Tuning a nanobody against a MarR family regulator

The target was a MarR family transcriptional regulator from Actinomycetes.

Target sequence: MNGDAPTSLAVRLRQAEAAIRGRLLPVLVEHGLSMEHWRIVAVVDDHPGIGMSSVAAAAVVPAATLTRHMDKLVELGLVVRHVDPADRRRVVVALSPRGRDLAALLRAEERLAAHPAALEVTGADTHLQVTG

Starting nanobody, numbered sequentially and not by an antibody scheme: QVQLVESGGGLVQAGGSLRLSCAASGAYSSLSVMTWFRQAPGKEREFVAAVNVRSGSTTYLPSVKGRFTISRDNAKNTVYLQMSSLKPEDTAVYYCGGESYRSPPLSKEYDYWGQGTQVTVSS

Here is the predicted structure of the unmutated complex.
């Protein structure tokens, strides 16, 4: 981490992500999850029935690791997988009821982490934008 | 629909304490985060404290951390702001706001707002 007020957008986004991670990770670890698991859960929560082939890009996780992460989420009872009745080559995912409850908890924690006072340091125009 | 009503404001001497209440009516169970804001004359509305009503987790404006405590009582659909060691610069109208489960994490739009309660701290 270089400097107190970097001008690079890439560095500012990285600092914002690190701050959010610092606030969410204690809760995530308590539930046996990583930030990558949370991003997957959040994407599935937004798009029930999303195909597995689409999840990695949407959740910004490496495609090579997606199956391992999803296997753990299914093992934890947070995600259900099934074959798409309309296309048997397609595997789709949705949150279980327990997964939806956990997503609600984590979204609320993410909002607390994202409040301007929690992310901002003194100074004009220091508000960061999240671009997904 | 949720309606939010703040109460508990008033005039207090510096160093004193007040407890604000934000009572919610209607679909309280749809809320996930409750937040206190304040607005002093001629200034923009300022975040003060927020609570995750499901877990009880909190976050605070740095200048009030250690002096203010936000809490919730889900049985009464009420969120409180306990203010202690009050200073004249805490003088403001205090508002509560509520956000639903699906609100985007960086949204500045709150689903529900109260009318506000005045807090005045005399020196």
């Amino acid at each position: 981490m270089n400097g107190d007020a970097p001008t690079s957008l890439a560095v500012r986004l990285r600092q914002a992500e690190a701050a959010i991670r610092g606030r969410l990770l204690p809760v995530l670890v308590e539930h046996g999850l990583s930030m990558e698991h949370w991003r997957i859960v959040a994407v599935v929560d937004d798009h029930p029935g999303i195909g597995m082939s689409s999840v990695a890009a949407a959740a910004v996780v490496p495609a090579a690791t997606l199956t391992r992460h999803m296997d753990k989420l299914v093992e934890l009872g947070l995600v259900v997988r099934h074959v798409d009745p309309a296309d048997r080559r397609r595997v789709v995912v949705a949150l279980s009821p327990r997964g939806r409850d956990l997503a609600a908890l984590l979204r609320a924690e993410e909002r607390l982490a994202a409040h301007p006072a929690a992310l901002e340091v003194t100074g004009a125009d220091t508000h960061l934008q999240v671009t997904g | 629909q949720v309606q939010l009503v703040e109460s508990g404001g008033g005039l207090v001497q510096a160093g004193g304490s007040l407890r604000l209440s934000c009572a919610a009516s209607g679909a309280y169970s749809s809320l996930s985060v409750m937040t206190w804001f304040r607005q002093a004359p001629g200034k923009e509305r300022e975040f003060v404290a927020a609570v995750n009503v499901r877990s009880g987790s909190t976050t605070y404006l740095p200048s009030v951390k250690g002096r203010f405590t936000i809490s919730r009582d889900n049985a009464k659909n009420t969120v409180y702001l306990q203010m202690s060691s009050l200073k004249p610069e805490d003088t403001a109208v205090y508002y509560c706001g509520g956000e639903s489960y699906r609100s985007p994490p960086l949204s500045k739009e709150y689903d529900y707002w109260g009318q506000g309660t005045q807090v005045t701290v005399s020196s």

Every structure and every effect on binding described here is a computed estimate, presumably a sensible one, and none was measured.

The first round paired S57T with T58R in the binder's CDR2 loop. The starting design could not be placed reliably on the target, so Ser57 and Thr58 had no identifiable partners. Predicted binding was weaker, and the starting design stayed on as the parent, the best design so far and the basis for the next round. The variant's placement was also uncertain, leaving the loss unexplained.

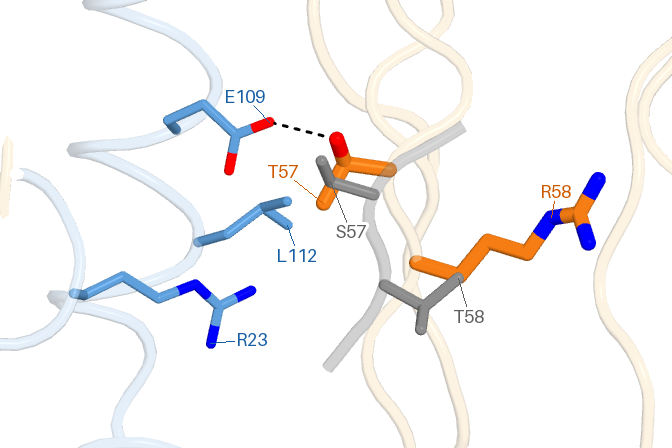
S57T and T58R, with old side chains in gray, new ones in orange, and target residues Arg23, Glu109 and Leu112 in blue. These views use one predicted model apiece and draw its polar contacts as dashes; the text goes by what most predictions agree on, which may be fewer bonds.

Round 2 tried V33Q in CDR1, exchanging a small hydrophobic residue of unknown contacts for a longer, polar one. It ranked lower and was dropped. There was still no trustworthy complex from which to read a reason.

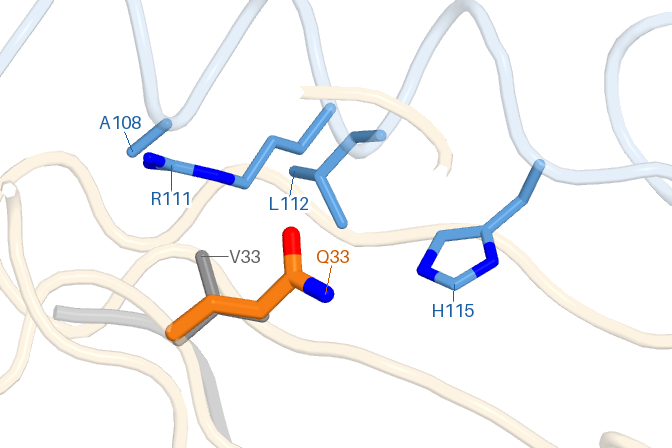
V33Q beside target residues Ala108, Arg111, Leu112 and His115.

Round 3 returned to binder Ser57, its partners still undefined, with S57N. Predicted affinity was about the same, and the parent was retained. Trading one small polar side chain for another did not settle where the nanobody sat.

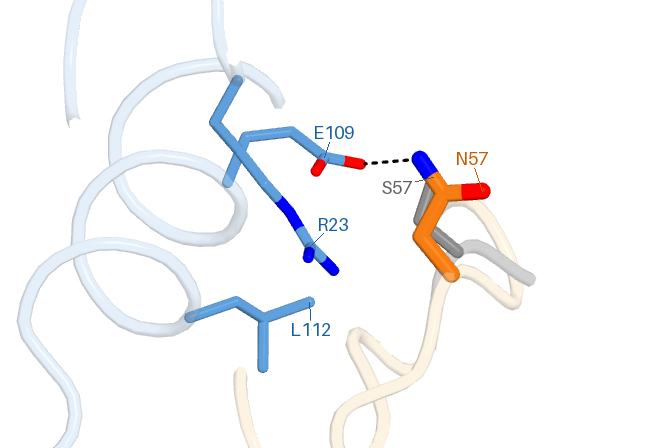
S57N with target residues Arg23, Glu109 and Leu112.

In round 4, S55D put a negative charge into CDR2, replacing another serine without assignable contacts. The variant came out behind in the prediction and was set aside. Its position on the target was too doubtful to blame any particular interaction.

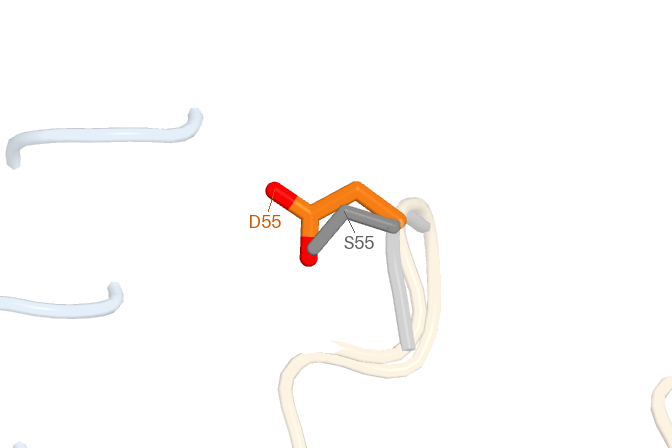
S55D, with the old binder overlaid on the new pose and no target residue near enough to draw.

Round 5 made R54L, also in CDR2, where Arg54 had no dependable contacts. Predicted binding was stronger, and this design became the parent. The nanobody now had a credible position, with its Leu54 resting against Ala104 and Leu105 on a target helix. That nonpolar patch probably suited a leucine better than a long, charged arginine, which is costly to bury.

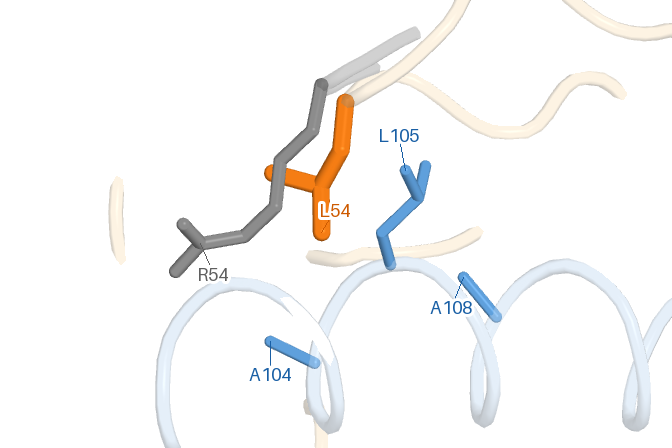
R54L next to target residues Ala104, Leu105 and Ala108.

Round 6 combined Y101P and E109S in CDR3. The binder's Tyr101 lay against target Ala104, while the binder's Glu109 only grazed target Arg111. The pair ranked higher, and both mutations were carried forward. Pro101 kept the contact with Ala104, and Ser109 remained at the fringe of Arg111, so the contacts did not explain the gain. Proline may have stiffened the loop in a useful shape, but neither mutation was tested alone.

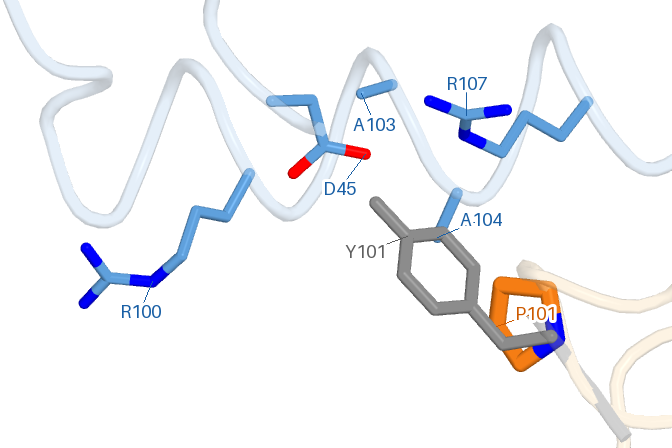
Y101P among target residues Asp45, Arg100, Ala103, Ala104 and Arg107.

Round 7 tested S55H in CDR2, where Ser55 was now hydrogen bonded to the target's Glu109. Predicted affinity was higher, and the histidine joined the parent. His55 gave up that bond but lay against target Val27 and Leu105 and hydrogen bonded to target Glu30. Elsewhere, binder Asn52 gained a hydrogen bond to the backbone of target Leu105, and binder Arg102 came close to the similarly charged target Arg107. The likely advantage was reach: a histidine ring can span two helical segments, offering both a flat surface and a polar nitrogen.

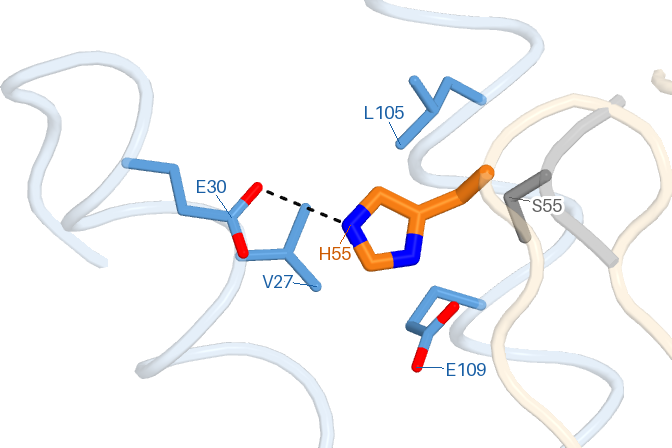
S55H with target residues Val27, Glu30, Leu105 and Glu109.

In round 8, P104G replaced a CDR3 proline that only brushed target Arg111. The mutation was predicted to be harmless, but it brought no gain and was not kept. Glycine made the same faint contact, suggesting that the interface depended little on this proline's ring.

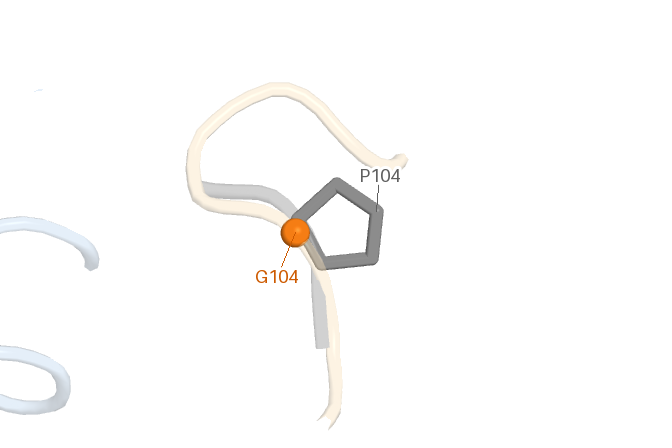
P104G, with no target residue close enough to be shown.

Round 9 brought together S32G in CDR1 and L106F in CDR3. Ser32 had made light contact with target Ala104 and Ala108, and Leu106 with target Arg111 and Leu128. The variant came out ahead in the prediction and took over as parent.

The new residues hardly met the target either, with Gly32 skimming Ala108 and Phe106 skimming Thr122. The more visible change ran along CDR3. Backbone hydrogen bonds to target Arg111 moved from binder Pro105 and Ser107 to binder Ser100 and Pro101, and binder Arg102 gained a hydrogen bond to the backbone of target Arg100. The benefit may have come from this reseating of the loop, though it could not be assigned to either mutation.

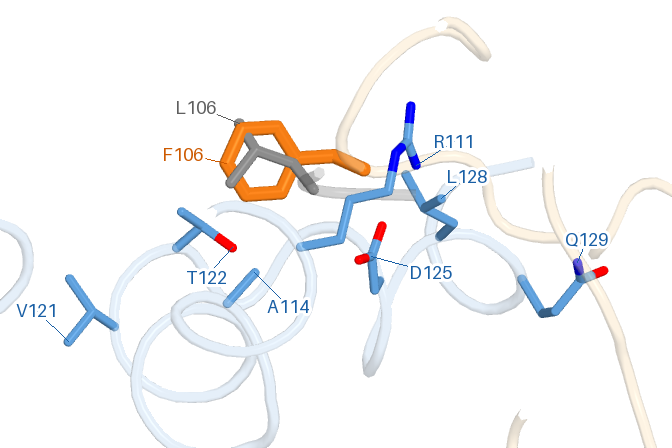
L106F with target residues including Arg111, Ala114, Thr122 and Leu128.

Round 10 tried T58K in CDR2 with S100G in CDR3. Thr58 sat at the edge of target Arg23 and Leu112, and Ser100 had its backbone hydrogen bond to target Arg111. The ranking was essentially unchanged, so the parent stood. Lys58 only grazed Leu112, and both Gly100 and its neighbor Pro101 lost their bonds to Arg111. Those bonds were apparently dispensable, unless something else offset their loss.

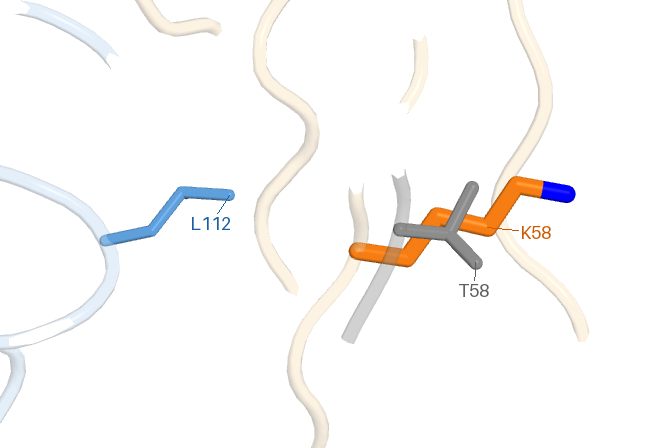
T58K near target residue Leu112.

Round 11 coupled A50L in CDR2 with R102M in CDR3. Ala50 was just within reach of target Leu112 and His115. Arg102 formed a salt bridge with target Asp45 and a hydrogen bond to the backbone of target Arg100, despite lying near target Arg107. Predicted binding was far weaker, and the pair was rejected. The nanobody no longer had a reliable placement. Methionine cannot replace arginine's polar interactions, and leucine may have been too bulky for the alanine's space, so either change could have been responsible.

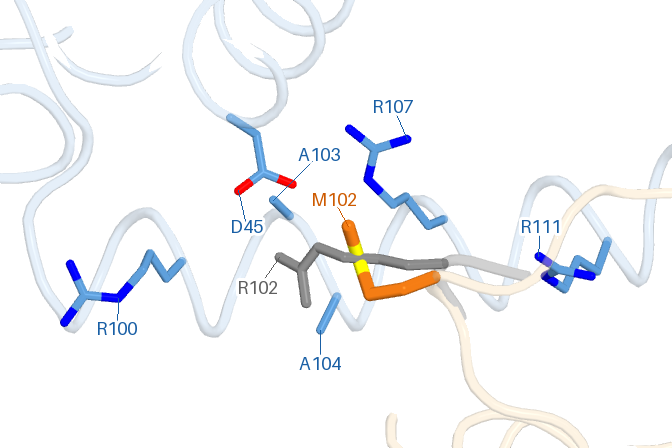
R102M with target residues including Asp45, Arg100, Arg107 and Arg111.

Round 12 made G32R in CDR1 and S103G in CDR3. Gly32 had a glancing contact with target Ala108, and Ser103 a backbone hydrogen bond to target Arg111. Together the mutations were predicted to be harmful, and neither was kept. Arg32 settled against target Ala104, Gly103 had no lasting contact, and the nanobody shifted. In CDR3, Pro101 left target Ala104, Ser100 lost its bond to target Arg111, and Arg102 lost its bond to target Arg100. The large arginine may have crowded out CDR3, or the new glycine may have loosened the loop.

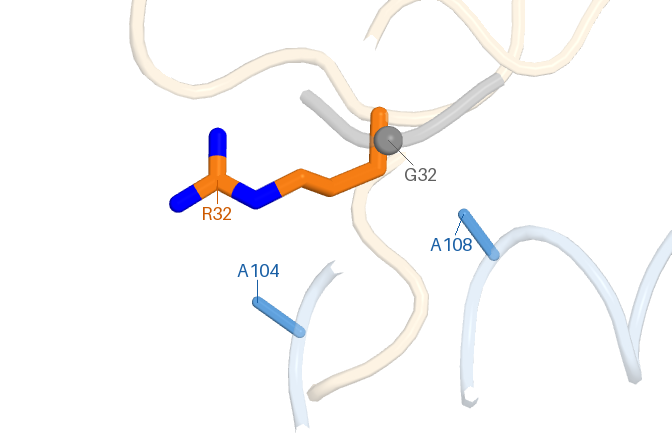
G32R beside target residues Ala104 and Ala108.

Round 13 tested M34V, at a CDR1 position with no consistent target contact. Predicted affinity hardly moved, and the parent kept its methionine. Val34 did not engage the target either. Hydrogen bonds from binder Pro101 to target Arg111 and from binder Tyr110 to target His115 disappeared, which suggested that neither was essential.

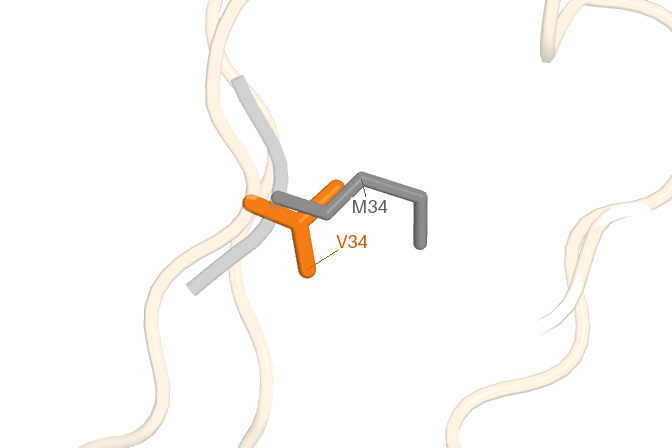
M34V, with no target residue within drawing range.

In round 14, H55S and F106L restored two starting residues. In CDR2, His55 had been touching target Val27 and Leu105 and bonding to Glu30, while Phe106 in CDR3 just reached target Thr122. This design ranked lower and was discarded. Ser55 touched target Leu105 and regained its hydrogen bond to target Glu109, and Leu106 leaned on target Ala114. Losing the link to Val27 and Glu30 was a plausible cause, consistent with round 7, although F106L may have contributed.

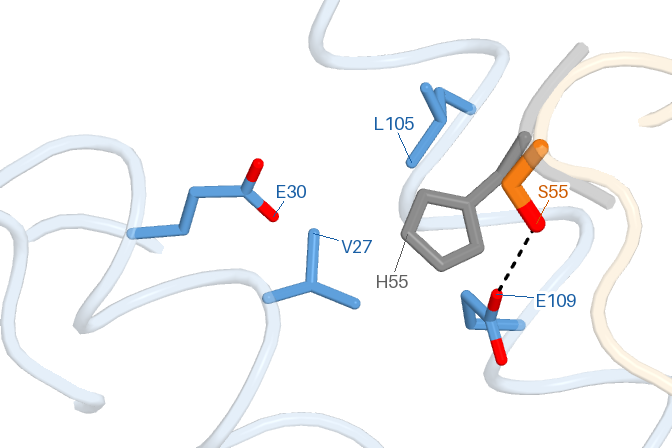
H55S with target residues Val27, Glu30, Leu105 and Glu109.

Round 15 introduced P105I in CDR3, where the proline made only marginal contact with target Arg111. The prediction came out about level, leaving the parent in place. Ile105 nestled against target Glu110, Arg111 and Ala114, while binder Ser100 lost its backbone bond to Arg111. The gain and loss may have cancelled, or both may have mattered little.

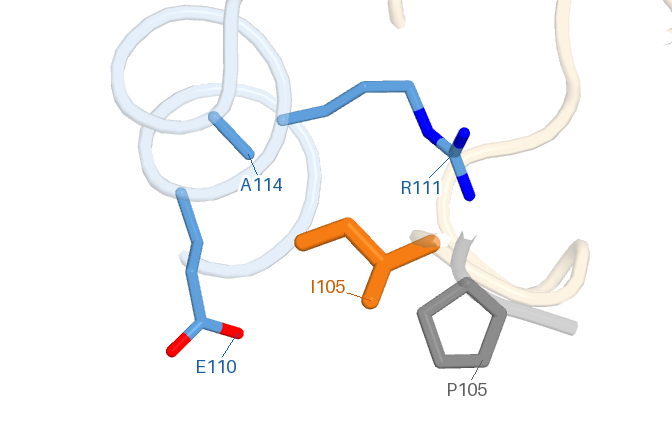
P105I next to target residues Glu110, Arg111 and Ala114.

Round 16 tried S107K, changing a CDR3 serine that had no persistent contact with the target. Predicted binding was much the same, and the mutation was not adopted. The lysine found no steady partner either, so its charge probably stayed in the solvent.

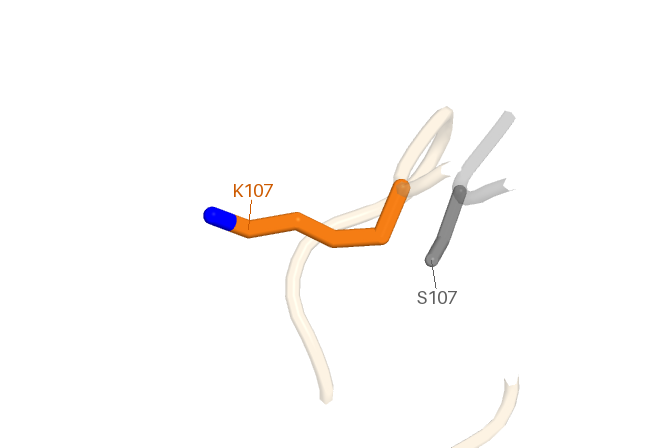
S107K, with no target residue near enough to appear.

Round 17 paired V33D in CDR1 with L54P in CDR2. Val33 was tucked against target Ala108, Arg111 and Leu112, and Leu54 covered target Ala104 and Leu105. The variant came out far behind in the prediction and was abandoned. No convincing complex remained. Aspartate would have put a charge against a largely nonpolar surface, while proline would have removed the leucine's contacts and perhaps distorted CDR2. Their separate shares of the damage were unknown.

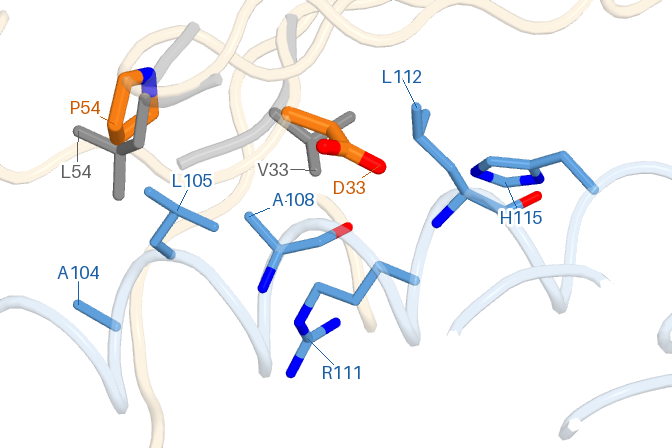
V33D and L54P overlaid on the parent's pose, with target residues Ala104, Leu105, Ala108, Arg111, Leu112 and His115.

Round 18 made N52I in CDR2. Asn52 hydrogen bonded to the backbone of target Leu105 and to target Glu109, while resting against target Ala108 and Leu112. Predicted affinity was far lower, and the asparagine stayed. With isoleucine, the nanobody could not be placed with any confidence. The two side chains are broadly similar in size, but isoleucine is branched near the backbone and cannot hydrogen bond, so this site probably needed a polar group despite its greasy surroundings.

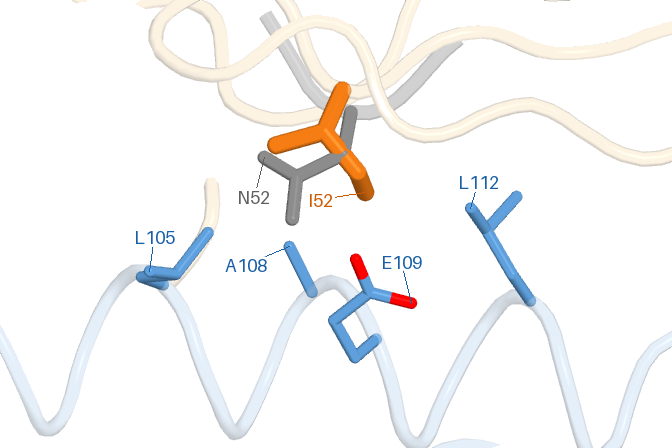
N52I among target residues Leu105, Ala108, Glu109 and Leu112.

The best design overall was the one from round 9, carrying S32G, R54L, S55H, Y101P, L106F and E109S. It ranked far higher than the starting nanobody, and its interface was predicted with moderate confidence.

Final sequence: QVQLVESGGGLVQAGGSLRLSCAASGAYSSLGVMTWFRQAPGKEREFVAAVNVLHGSTTYLPSVKGRFTISRDNAKNTVYLQMSSLKPEDTAVYYCGGESPRSPPFSKSYDYWGQGTQVTVSS

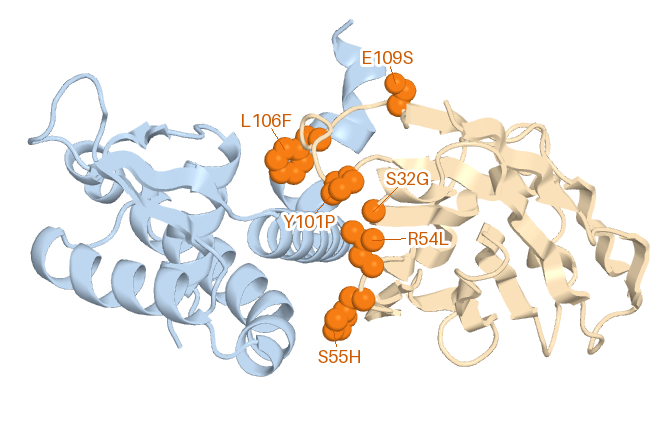
The final complex, with the target in pale blue, the binder in pale orange, and side chains that differ from the start as orange spheres.

The predictions favored a binder that covered the target's helical face from Ala104 to Leu112 with compact, mostly nonpolar side chains. The clearest case was binder Leu54, against target Ala104 and Leu105. Binder Val33, Thr59 and Pro101 covered more of that face, while the framework's Phe47 and CDR3's Tyr110 met target His115 just beyond it. Single mutations also supported two polar choices in CDR2: Asn52, which bonded to target Glu109 and the Leu105 backbone, and His55, which reached across to target Val27 and Glu30.

In CDR3, the favored design matched charges, pairing binder Glu99 with target Arg111 and binder Arg102 with target Asp45, though neither pairing was tested in isolation. The backbone of binder Ser100, Pro101 and Ser103 also held target Arg111, but the bonds from the first two could be lost at little predicted cost. Binder positions 34, 104, 105 and 107 accepted the substitutions tried without a clear gain or loss.

The predictions argued against isoleucine in place of the binder's Asn52, arginine at 54 and aspartate at 55. Binder position 33 did best as valine, since glutamine alone and aspartate in a pair both ranked lower. Paired mutations also cast suspicion on bulky residues at binder positions 32 and 50, proline at 54, and the removal of Arg102. Overall, predicted binding was strongest when close nonpolar contact along the helix was combined with polar side chains that had specific partners on the target.